Designing an antibody against ribosome-binding factor A

How can a binder grip a surface where aromatic side chains and exposed backbone lie among charged residues? A site formed by helices and loops on ribosome-binding factor A from Wolinella succinogenes poses this problem for an antibody Fv. All structures and changes in binding here come from computation, not experiment.

Target: MKEKSVKLQRTESLLKEVIPEALSTLSDTRLNSLGVVEVDCSKGKYHAEVYLDAPFATPEEKREILRQLRLAEGTIRDHCLSATGWFKCPRFHFNFDDSTDKANRLDAIFEQLKKERES

Starting design: VH: QVQLQQSGPRLVRPSQTLSLTCAISGDSVSNTDYGWSWIRQSPSRGLEWLGRTHWDDRWRNYYAVSVKSRITVNPDTSRNQFTLQLNSVTPEDTALYYCARVYPVDIYYYYFDYWGQGTLVTVSS VL: QSALTQPASVSGSPGQSITISCTGTSSDVEYLDDVSWYQQHPDKAPKVLLYDVSKRPSGVSSRFSGSKSGNTASLTISGLQAEDQADYHCSSYTYKIGEVFGGGTKLTVL

This is the structural model for those sequences.
């Protein structure tokens, strides 16, 4: 696993704090209470993968939420710039965090297999 | 070569507005690659960043918390300059004022690569 | 008090090497990621000496070098010369405060 720089990790942490604040200012009730699970800037400091949480949304509702977030990206970025004073803000790519559940299940299976080999 | 030339009054009375101008040659105030800041220096506070303006789809302004309620930094594209207005000054605002060009190295890391000559402003009755 | 702490003064003789430190002292500067250094001669504006911890702009002597360890950045001047006598300021950006400067260090060359 490639280790992220401390500077990159701090950018991710700050965006994880500021992006939910920006979302909360939106009037669209589908968007304004979304949780942010993780922010990943591994592709570069000007690109942020934003992983969201909407546990009660159907797949169709999630697709519509993502479509609406893409339309609102400029407003969200403007809020982030105002809140941080940064000279530039990363472009956001919004996702739902279904892959974290899969990775967690795979990790659990892998640890189980590792224990069986050791015994 | 980039040069920043400052002008403005050197004496301001308490409660009045301090106004300074920074004229730019060798670059444009609207250059999207750079920002424009005011910084002041006093024996008691050292160097103190006051605020920045820059163009990113629109003019964006950022001000230090200590002066945010009293400060305005305005670009003037027709004269290729930017100004500082600091309202309601007190003797604590007595300082050597500098304008500077901001070079953004990173999202949140900047340094000041060109500075004006400085203007000593005294706030006194 | 400044969020960045520098020694008030340092001194050295021509030909020696000296080091000036810059330490983050508040929660807003817990990790000193990027540091700039400015040289300021009497009655002159500051001039950028180093940026991004250790990078030199064109025209700055290689006698000036920078490093960082933990929450402390260091400026080292080797082969000290009379014209190095000046004030030296470190600076960094913080999210909540904006740009912050250290209190400055007066370097005296014997």
């Amino acid at each position: 696993m490639k280790e992220k720089s401390v500077k990159l990790q701090r950018t991710e942490s700050l965006l994880k704090e500021v992006i939910p604040e920006a979302l909360s200012t939106l009037s669209d009730t589908r968007l304004n209470s979304l949780g942010v699970v993780e922010v990943d800037c591994s592709k570069g400091k000007y690109h942020a993968e934003v992983y969201l949480d909407a546990p009660f949304a159907t797949p169709e509702e999630k697709r519509e939420i993502l479509r609406q977030l893409r339309l609102a990206e400029g407003t969200i970025r403007d809020h982030c710039l105002s809140a941080t004073g940064w000279f530039k803000c990363p472009r956001f790519h919004f996702n739902f965090d279904d892959s974290t559940d899969k990775a967690n299940r795979l990790d659990a299976i892998f640890e189980q297999l590792k224990k069986e080999r050791e015994s | 070569q980039v040069q920043l030339q400052q002008s403005g009054p050197r004496l301001v009375r308490p409660s009045q507005t301090l106004s300074l101008t920074c004229a730019i040659s060798g670059d444009s105030v609207s250059n999207t690659d750079y920002g424009w800041s005011w910084i002041r220096q006093s024996p008691s506070r050292g160097l103190e960043w006051l605020g920045r303006t820059h163009w990113d789809d629109r003019w964006r302004n950022y001000y230090a918390v200590s002066v945010k309620s009293r400060i305005t930094v305005n670009p003037d594209t027709s004269r290729n300059q930017f100004t500082l207005q600091l309202n309601s000054v007190t003797p604590e605002d007595t300082a050597l004022y500098y304008c500077a060009r901001v070079y953004p190295v990173d999202i949140y890391y900047y340094y000041f690569d060109y500075w004006g000559q400085g203007t000593l402003v005294t706030v006194s009755s | 008090q400044s969020a960045l702490t520098q020694p008030a003064s340092v001194s050295g003789s021509p030909g020696q090497s000296i080091t000036i430190s810059c330490t983050g002292t508040s929660s807003d500067v817990e990790y000193l990621d990027d540091v700039s250094w400015y040289q300021q001669h009497p009655d002159k504006a500051p001039k950028v000496l180093l940026y991004d911890v250790s990078k030199r702009p064109s025209g700055v002597s290689s006698r000036f070098s920078g490093s960082k360890s933990g929450n402390t950045a260091s400026l080292t001047i080797s082969g000290l010369q009379a014209e190095d006598q000046a004030d030296y300021h470190c600076s960094s950006y913080t999210y909540k405060i904006g740009e912050v400067f250290g209190g400055g260090t007066k370097l005296t060359v014997l």

H: and L: mark the antibody's heavy and light chains, and unprefixed residues are the target's. Numbering is sequential along each chain. Each mutant is made from and compared with the incumbent, the best design so far.

H:Ile107 lies against Lys45, Tyr46, Trp86 and Pro90, and H:Tyr108 against Lys7 and Trp86. What follows from H:Ile107 to Asp with H:Tyr108 to Glu? Predicted binding is essentially unchanged, so the starting design stays. The acids form salt bridges with Lys88 and Lys45, respectively, perhaps offsetting their lost contact with Trp86.

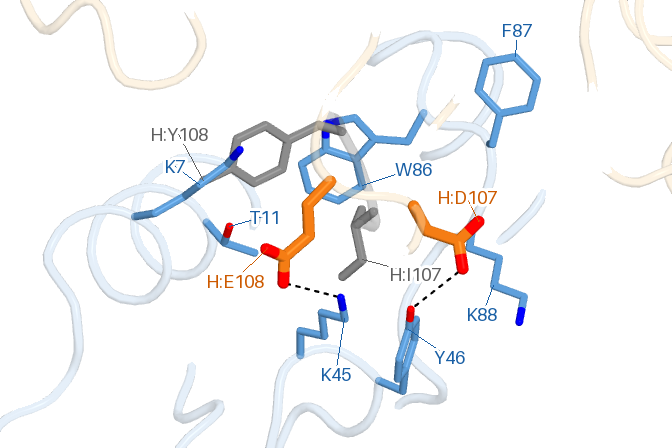
H:Ile107 to Asp and H:Tyr108 to Glu, old side chains gray and new orange, with the target's Lys45, Trp86 and Lys88 in blue. Here and below, any dashes link polar atoms that lie close in one sampled model; the description keeps to bonds found in a majority of the models.

What about L:Tyr31 to Val with L:Asp33 to Glu, where both originals touch Arg10, the aspartate through a salt bridge? Predicted binding is slightly reduced. L:Glu33 shifts to Lys7, and L:Glu30 pairs with Arg10 instead. Lost hydrogen bonds to the backbone of Thr84 and Gly85 may explain the cost.

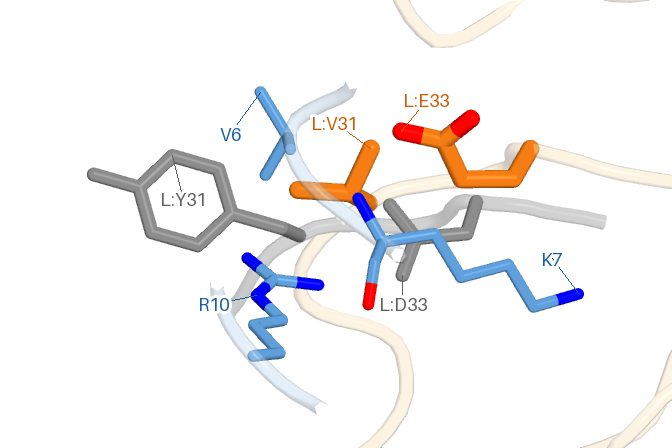
L:Tyr31 to Val and L:Asp33 to Glu near Val6, Lys7 and Arg10.

H:Trp59 has no stable partner, H:Ile107 adjoins Trp86, and L:Tyr95 meets Leu14 and Thr84. How do H:Trp59 to Pro, H:Ile107 to Phe and L:Tyr95 to Phe fare? Together they are predicted to be neutral. L:Phe95 keeps both contacts, and H:Phe107 adds Thr11 and a backbone hydrogen bond with Phe87. Losing the L:Asp33 salt bridge may cancel those gains.

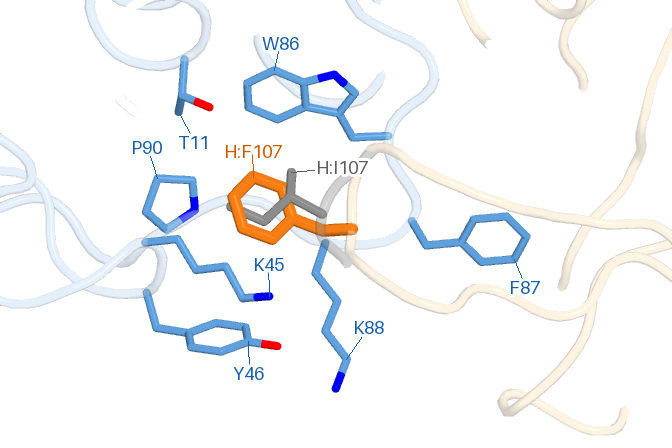
H:Ile107 to Phe among Thr11, Tyr46, Trp86 and Phe87.

H:Tyr34 grazes Phe87, and H:His54 rests against it. What do H:Tyr34 to Trp and H:His54 to Ile do? This mutant is far less likely to bind, by the model. No reliable structure of the complex emerges, so contacts cannot explain the result, and neither substitution can be blamed alone.

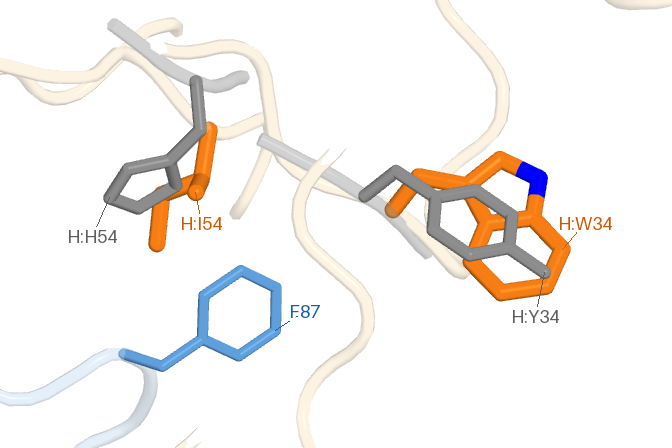
H:Tyr34 to Trp and H:His54 to Ile with Phe87.

H:Arg60 pairs with Asp78 and touches Leu81, H:Ile107 contacts Trp86, and L:Asp33 pairs with Arg10. What comes of H:Arg60 to Asn, H:Ile107 to Phe and L:Asp33 to Ala? Predicted binding is about the same. Both salt bridges disappear, but the phenylalanine again reaches Thr11 and Lys88, possibly compensating.

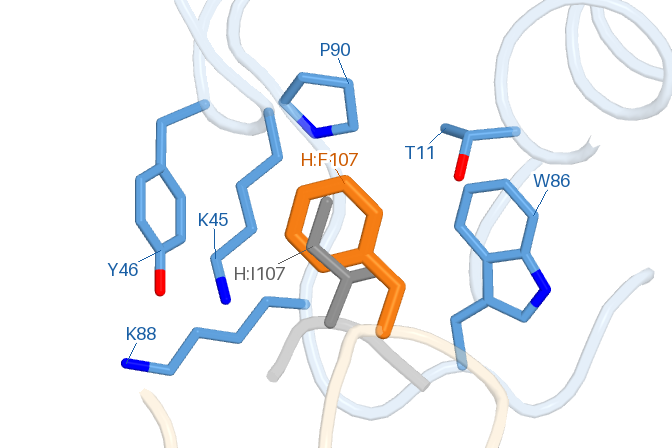
H:Ile107 to Phe beside Thr11, Trp86 and Lys88.

What if L:Asp33 to Tyr replaces that partner of Arg10, while L:Thr94 to Ile alters a position without lasting contact? The pair is predicted to stabilize the complex, and this mutant becomes the incumbent. L:Tyr33 lies across Val6 and Arg10, while L:Ile94 stays unengaged. Elsewhere, L:Tyr93 gains a hydrogen bond to Trp86 and L:Lys96 a salt bridge with Glu21. Broader packing and a repositioned loop could both contribute.

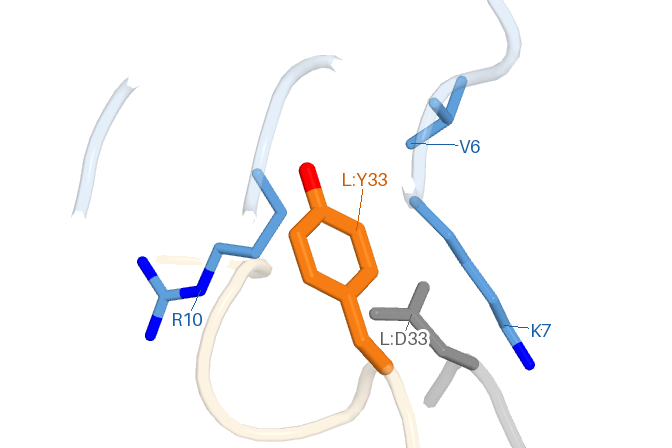
L:Asp33 to Tyr near Val6, Lys7 and Arg10.

H:His54 now both touches Phe87 and hydrogen-bonds to its backbone. What does H:His54 to Phe do alone? It is predicted to be neutral and is not kept. The new ring still meets Phe87, suggesting that the hydrogen bond is dispensable.

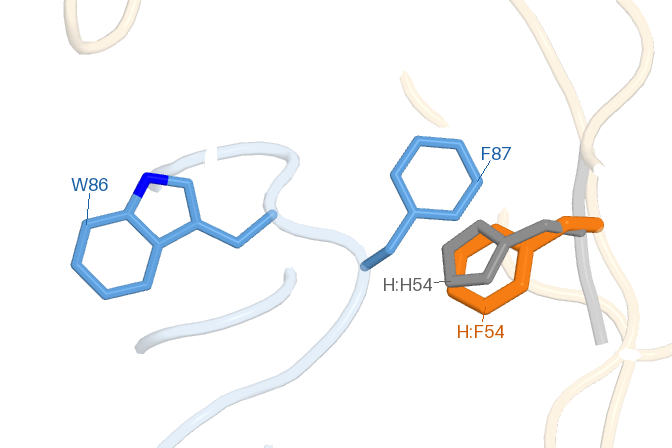
H:His54 to Phe beside Trp86 and Phe87.

H:His54 and H:Pro104 contact Phe87, while H:Asp56 only brushes Leu81, Phe87 and Lys88. How does H:His54 to Phe fare with H:Asp56 to Asn and H:Pro104 to Ile? Predicted binding is improved, and all three enter the incumbent. H:Phe54 touches Trp86 and Phe87, H:Ile104 meets Phe87, and H:Asn56 hydrogen-bonds to the Phe87 backbone. Since H:Phe54 alone is neutral, the gain presumably needs at least one of the other substitutions.

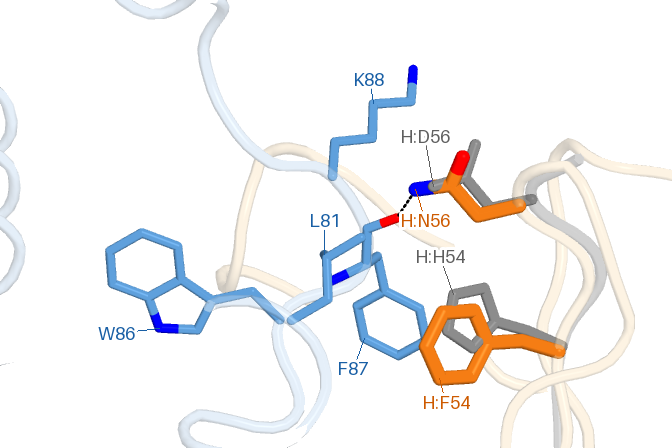
H:His54 to Phe and H:Asp56 to Asn near Leu81, Trp86, Phe87 and Lys88.

H:Arg58 pairs with Asp78, while H:Tyr108 now touches Arg10, Leu14 and Trp86 and hydrogen-bonds to Thr11. What results from H:Arg58 to Trp with H:Tyr108 to Asn? This mutant is expected to be a weaker binder. Tryptophan touches Asp78 without balancing its charge, and asparagine retains only Trp86. Either loss could be responsible.

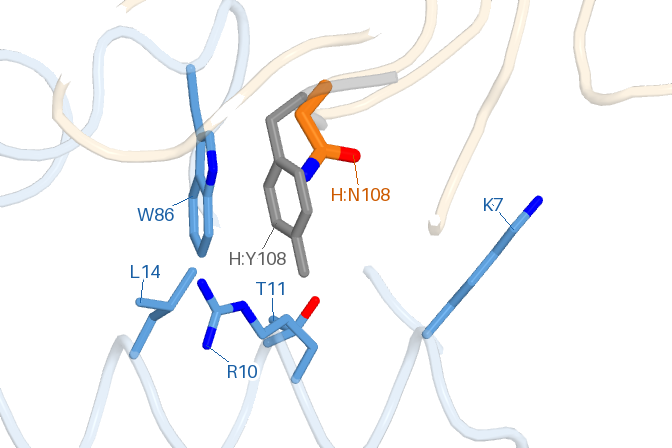
H:Tyr108 to Asn with Arg10, Thr11, Leu14 and Trp86.

L:Glu99 makes no persistent contact with the target. What does L:Glu99 to Met do? It is predicted to be slightly beneficial and joins the incumbent. Methionine has no steady partner either, and although H:Tyr62 gains a hydrogen bond to the Ala83 backbone, the cause is unclear.

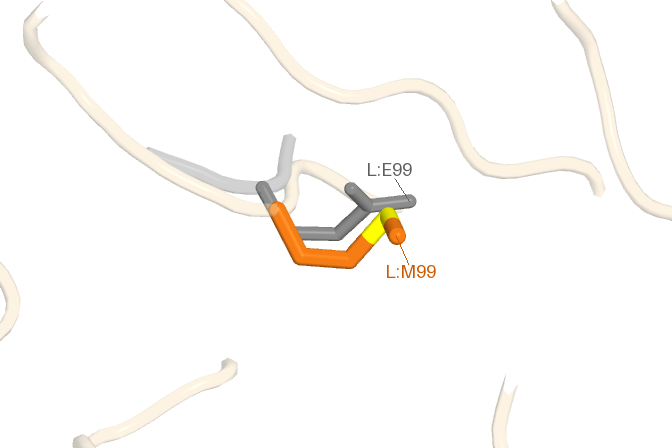
L:Glu99 to Met, with no target residue near enough to show.

L:Glu30 lacks a regular partner, and L:Tyr31 now touches Val6. What about L:Glu30 to Gly with L:Tyr31 to Ala? Predicted binding hardly moves, and the incumbent stays. Neither new residue engages the target, suggesting that this tyrosine contributes little.

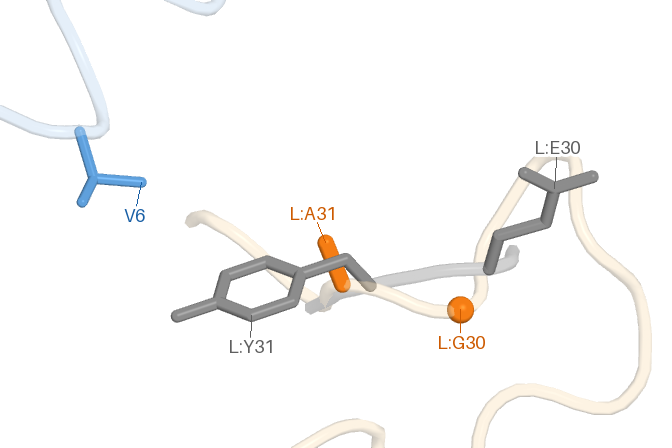
L:Glu30 to Gly and L:Tyr31 to Ala with Val6.

H:Phe54 meets Phe87, H:Ile107 retains its four original neighbors, and L:Tyr33 covers Val6 and Arg10. What follows from H:Phe54 to Tyr, H:Ile107 to Trp and L:Tyr33 to Asp? They are predicted to destabilize the complex. L:Asp33 pairs with Lys7 and Arg10, and H:Tyr54 takes over the Phe87 hydrogen bond from H:Asn56. The tryptophan loses Tyr46 and Pro90 and may fit poorly, though its effect is not isolated.

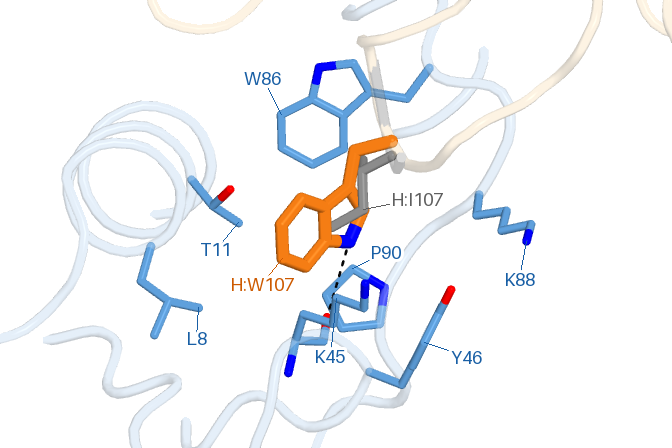
H:Ile107 to Trp among Lys45, Tyr46, Trp86 and Pro90.

What if H:Phe54 to Tyr and H:Ile107 to Trp instead accompany H:Ile104 to Pro, at another position touching Phe87? This combination is predicted to be deleterious. Tyrosine and proline both keep Phe87, and tryptophan reaches more residues, including Leu15 and Cys89. The contacts offer no clear explanation, but the two substitutions shared with the previous mutant are suspects.

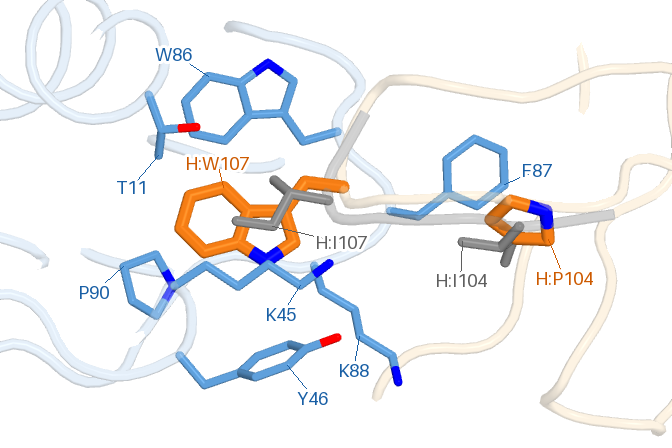
H:Ile107 to Trp and H:Ile104 to Pro near Tyr46, Trp86 and Phe87.

H:Asn56 hydrogen-bonds to Phe87, H:Ile107 adjoins Trp86, and H:Tyr109 touches Lys7. How do H:Asn56 to Tyr, H:Ile107 to Met and H:Tyr109 to Asp fare? The set is predicted to be neutral and is not adopted. H:Tyr56 hydrogen-bonds to Arg77 instead, methionine adds Thr11 and Lys88, and H:Asp109 pairs with Lys7. These gains may merely balance the lost bond to Phe87.

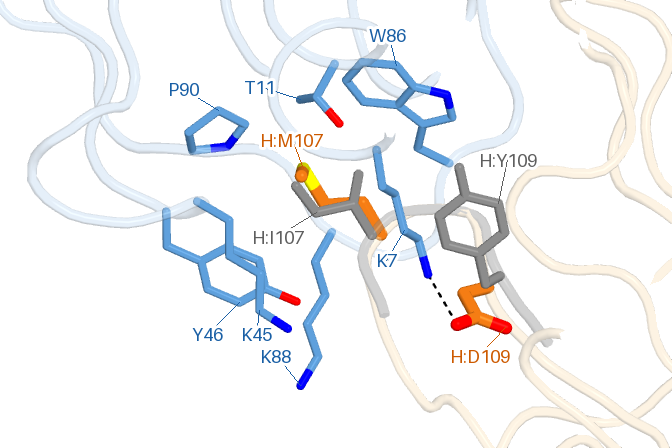
H:Ile107 to Met and H:Tyr109 to Asp with Lys7, Thr11, Trp86 and Lys88.

What do H:Asn56 to Val, H:Ile107 to Phe and L:Tyr95 to Leu do, at positions contacting Phe87, Trp86 and Leu14, respectively? Predicted binding is reduced. Leucine keeps the old contacts and phenylalanine adds some, but valine's side chain cannot hydrogen-bond. Losing the bond to Phe87 with no polar replacement is a plausible cause.

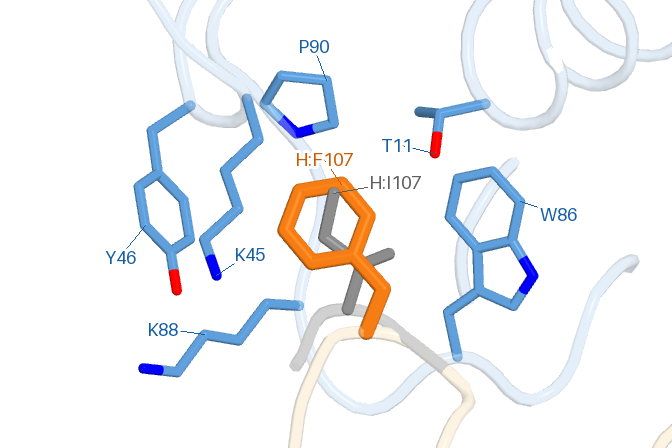
H:Ile107 to Phe near Lys45, Tyr46, Trp86 and Pro90.

Neither H:Asp33 nor L:Glu30 consistently touches the target. What comes of H:Asp33 to Asn with L:Glu30 to Gly? The mutant is expected to bind about as well, and the incumbent stays. Neither replacement finds a partner, so these charges probably matter little.

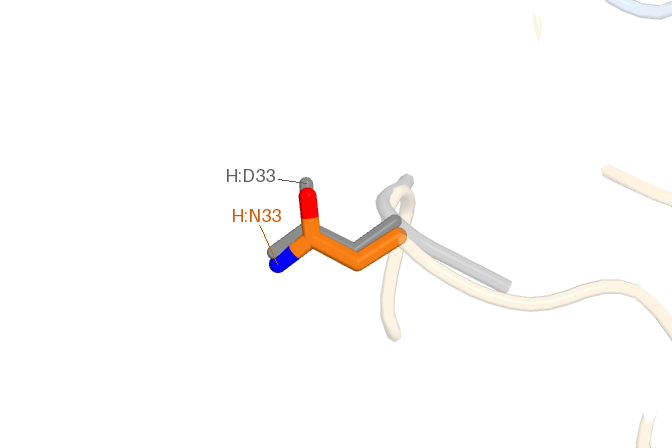
H:Asp33 to Asn, too far from the target for any of its residues to appear.

The best design carries H:His54 to Phe, H:Asp56 to Asn, H:Pro104 to Ile, L:Asp33 to Tyr, L:Thr94 to Ile and L:Glu99 to Met. It is expected to be a far stronger binder than the starting design.

Final design: VH: QVQLQQSGPRLVRPSQTLSLTCAISGDSVSNTDYGWSWIRQSPSRGLEWLGRTFWNDRWRNYYAVSVKSRITVNPDTSRNQFTLQLNSVTPEDTALYYCARVYIVDIYYYYFDYWGQGTLVTVSS VL: QSALTQPASVSGSPGQSITISCTGTSSDVEYLYDVSWYQQHPDKAPKVLLYDVSKRPSGVSSRFSGSKSGNTASLTISGLQAEDQADYHCSSYIYKIGMVFGGGTKLTVL

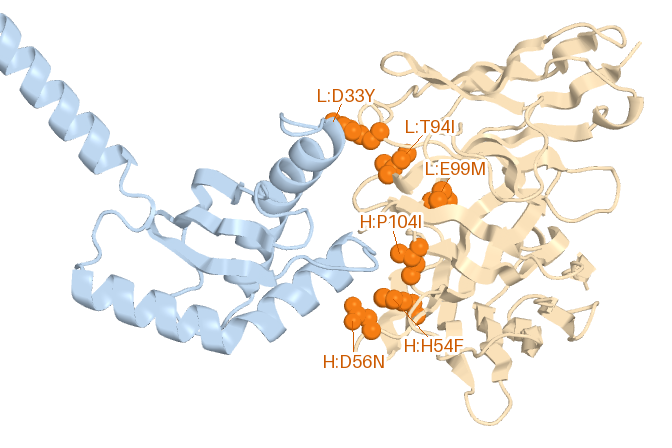
The final complex, target pale blue and binder pale orange, with side chains that differ from the start as orange spheres.

The predictions favor surrounding Phe87 with aromatic and aliphatic side chains, here H:Phe54, H:Val102, H:Ile104 and H:Tyr110, with a hydrogen-bond partner such as H:Asn56 for its backbone. They favor covering Trp86 with H:Ile107, H:Tyr108 and L:Tyr93, and laying L:Tyr33 across Val6 and Arg10. Around this core, H:Arg60, H:Asp106, L:Asp52 and L:Lys96 complement Asp78, Lys45, Lys7 and Glu21, although extra salt bridges or contacts do not reliably improve predicted binding.

The warnings all come from combined substitutions. The predictions most strongly disfavor H:Trp34 with H:Ile54. They also argue against H:Tyr54 with H:Trp107, H:Trp58 with H:Asn108, and the set that puts valine in place of H:Asn56.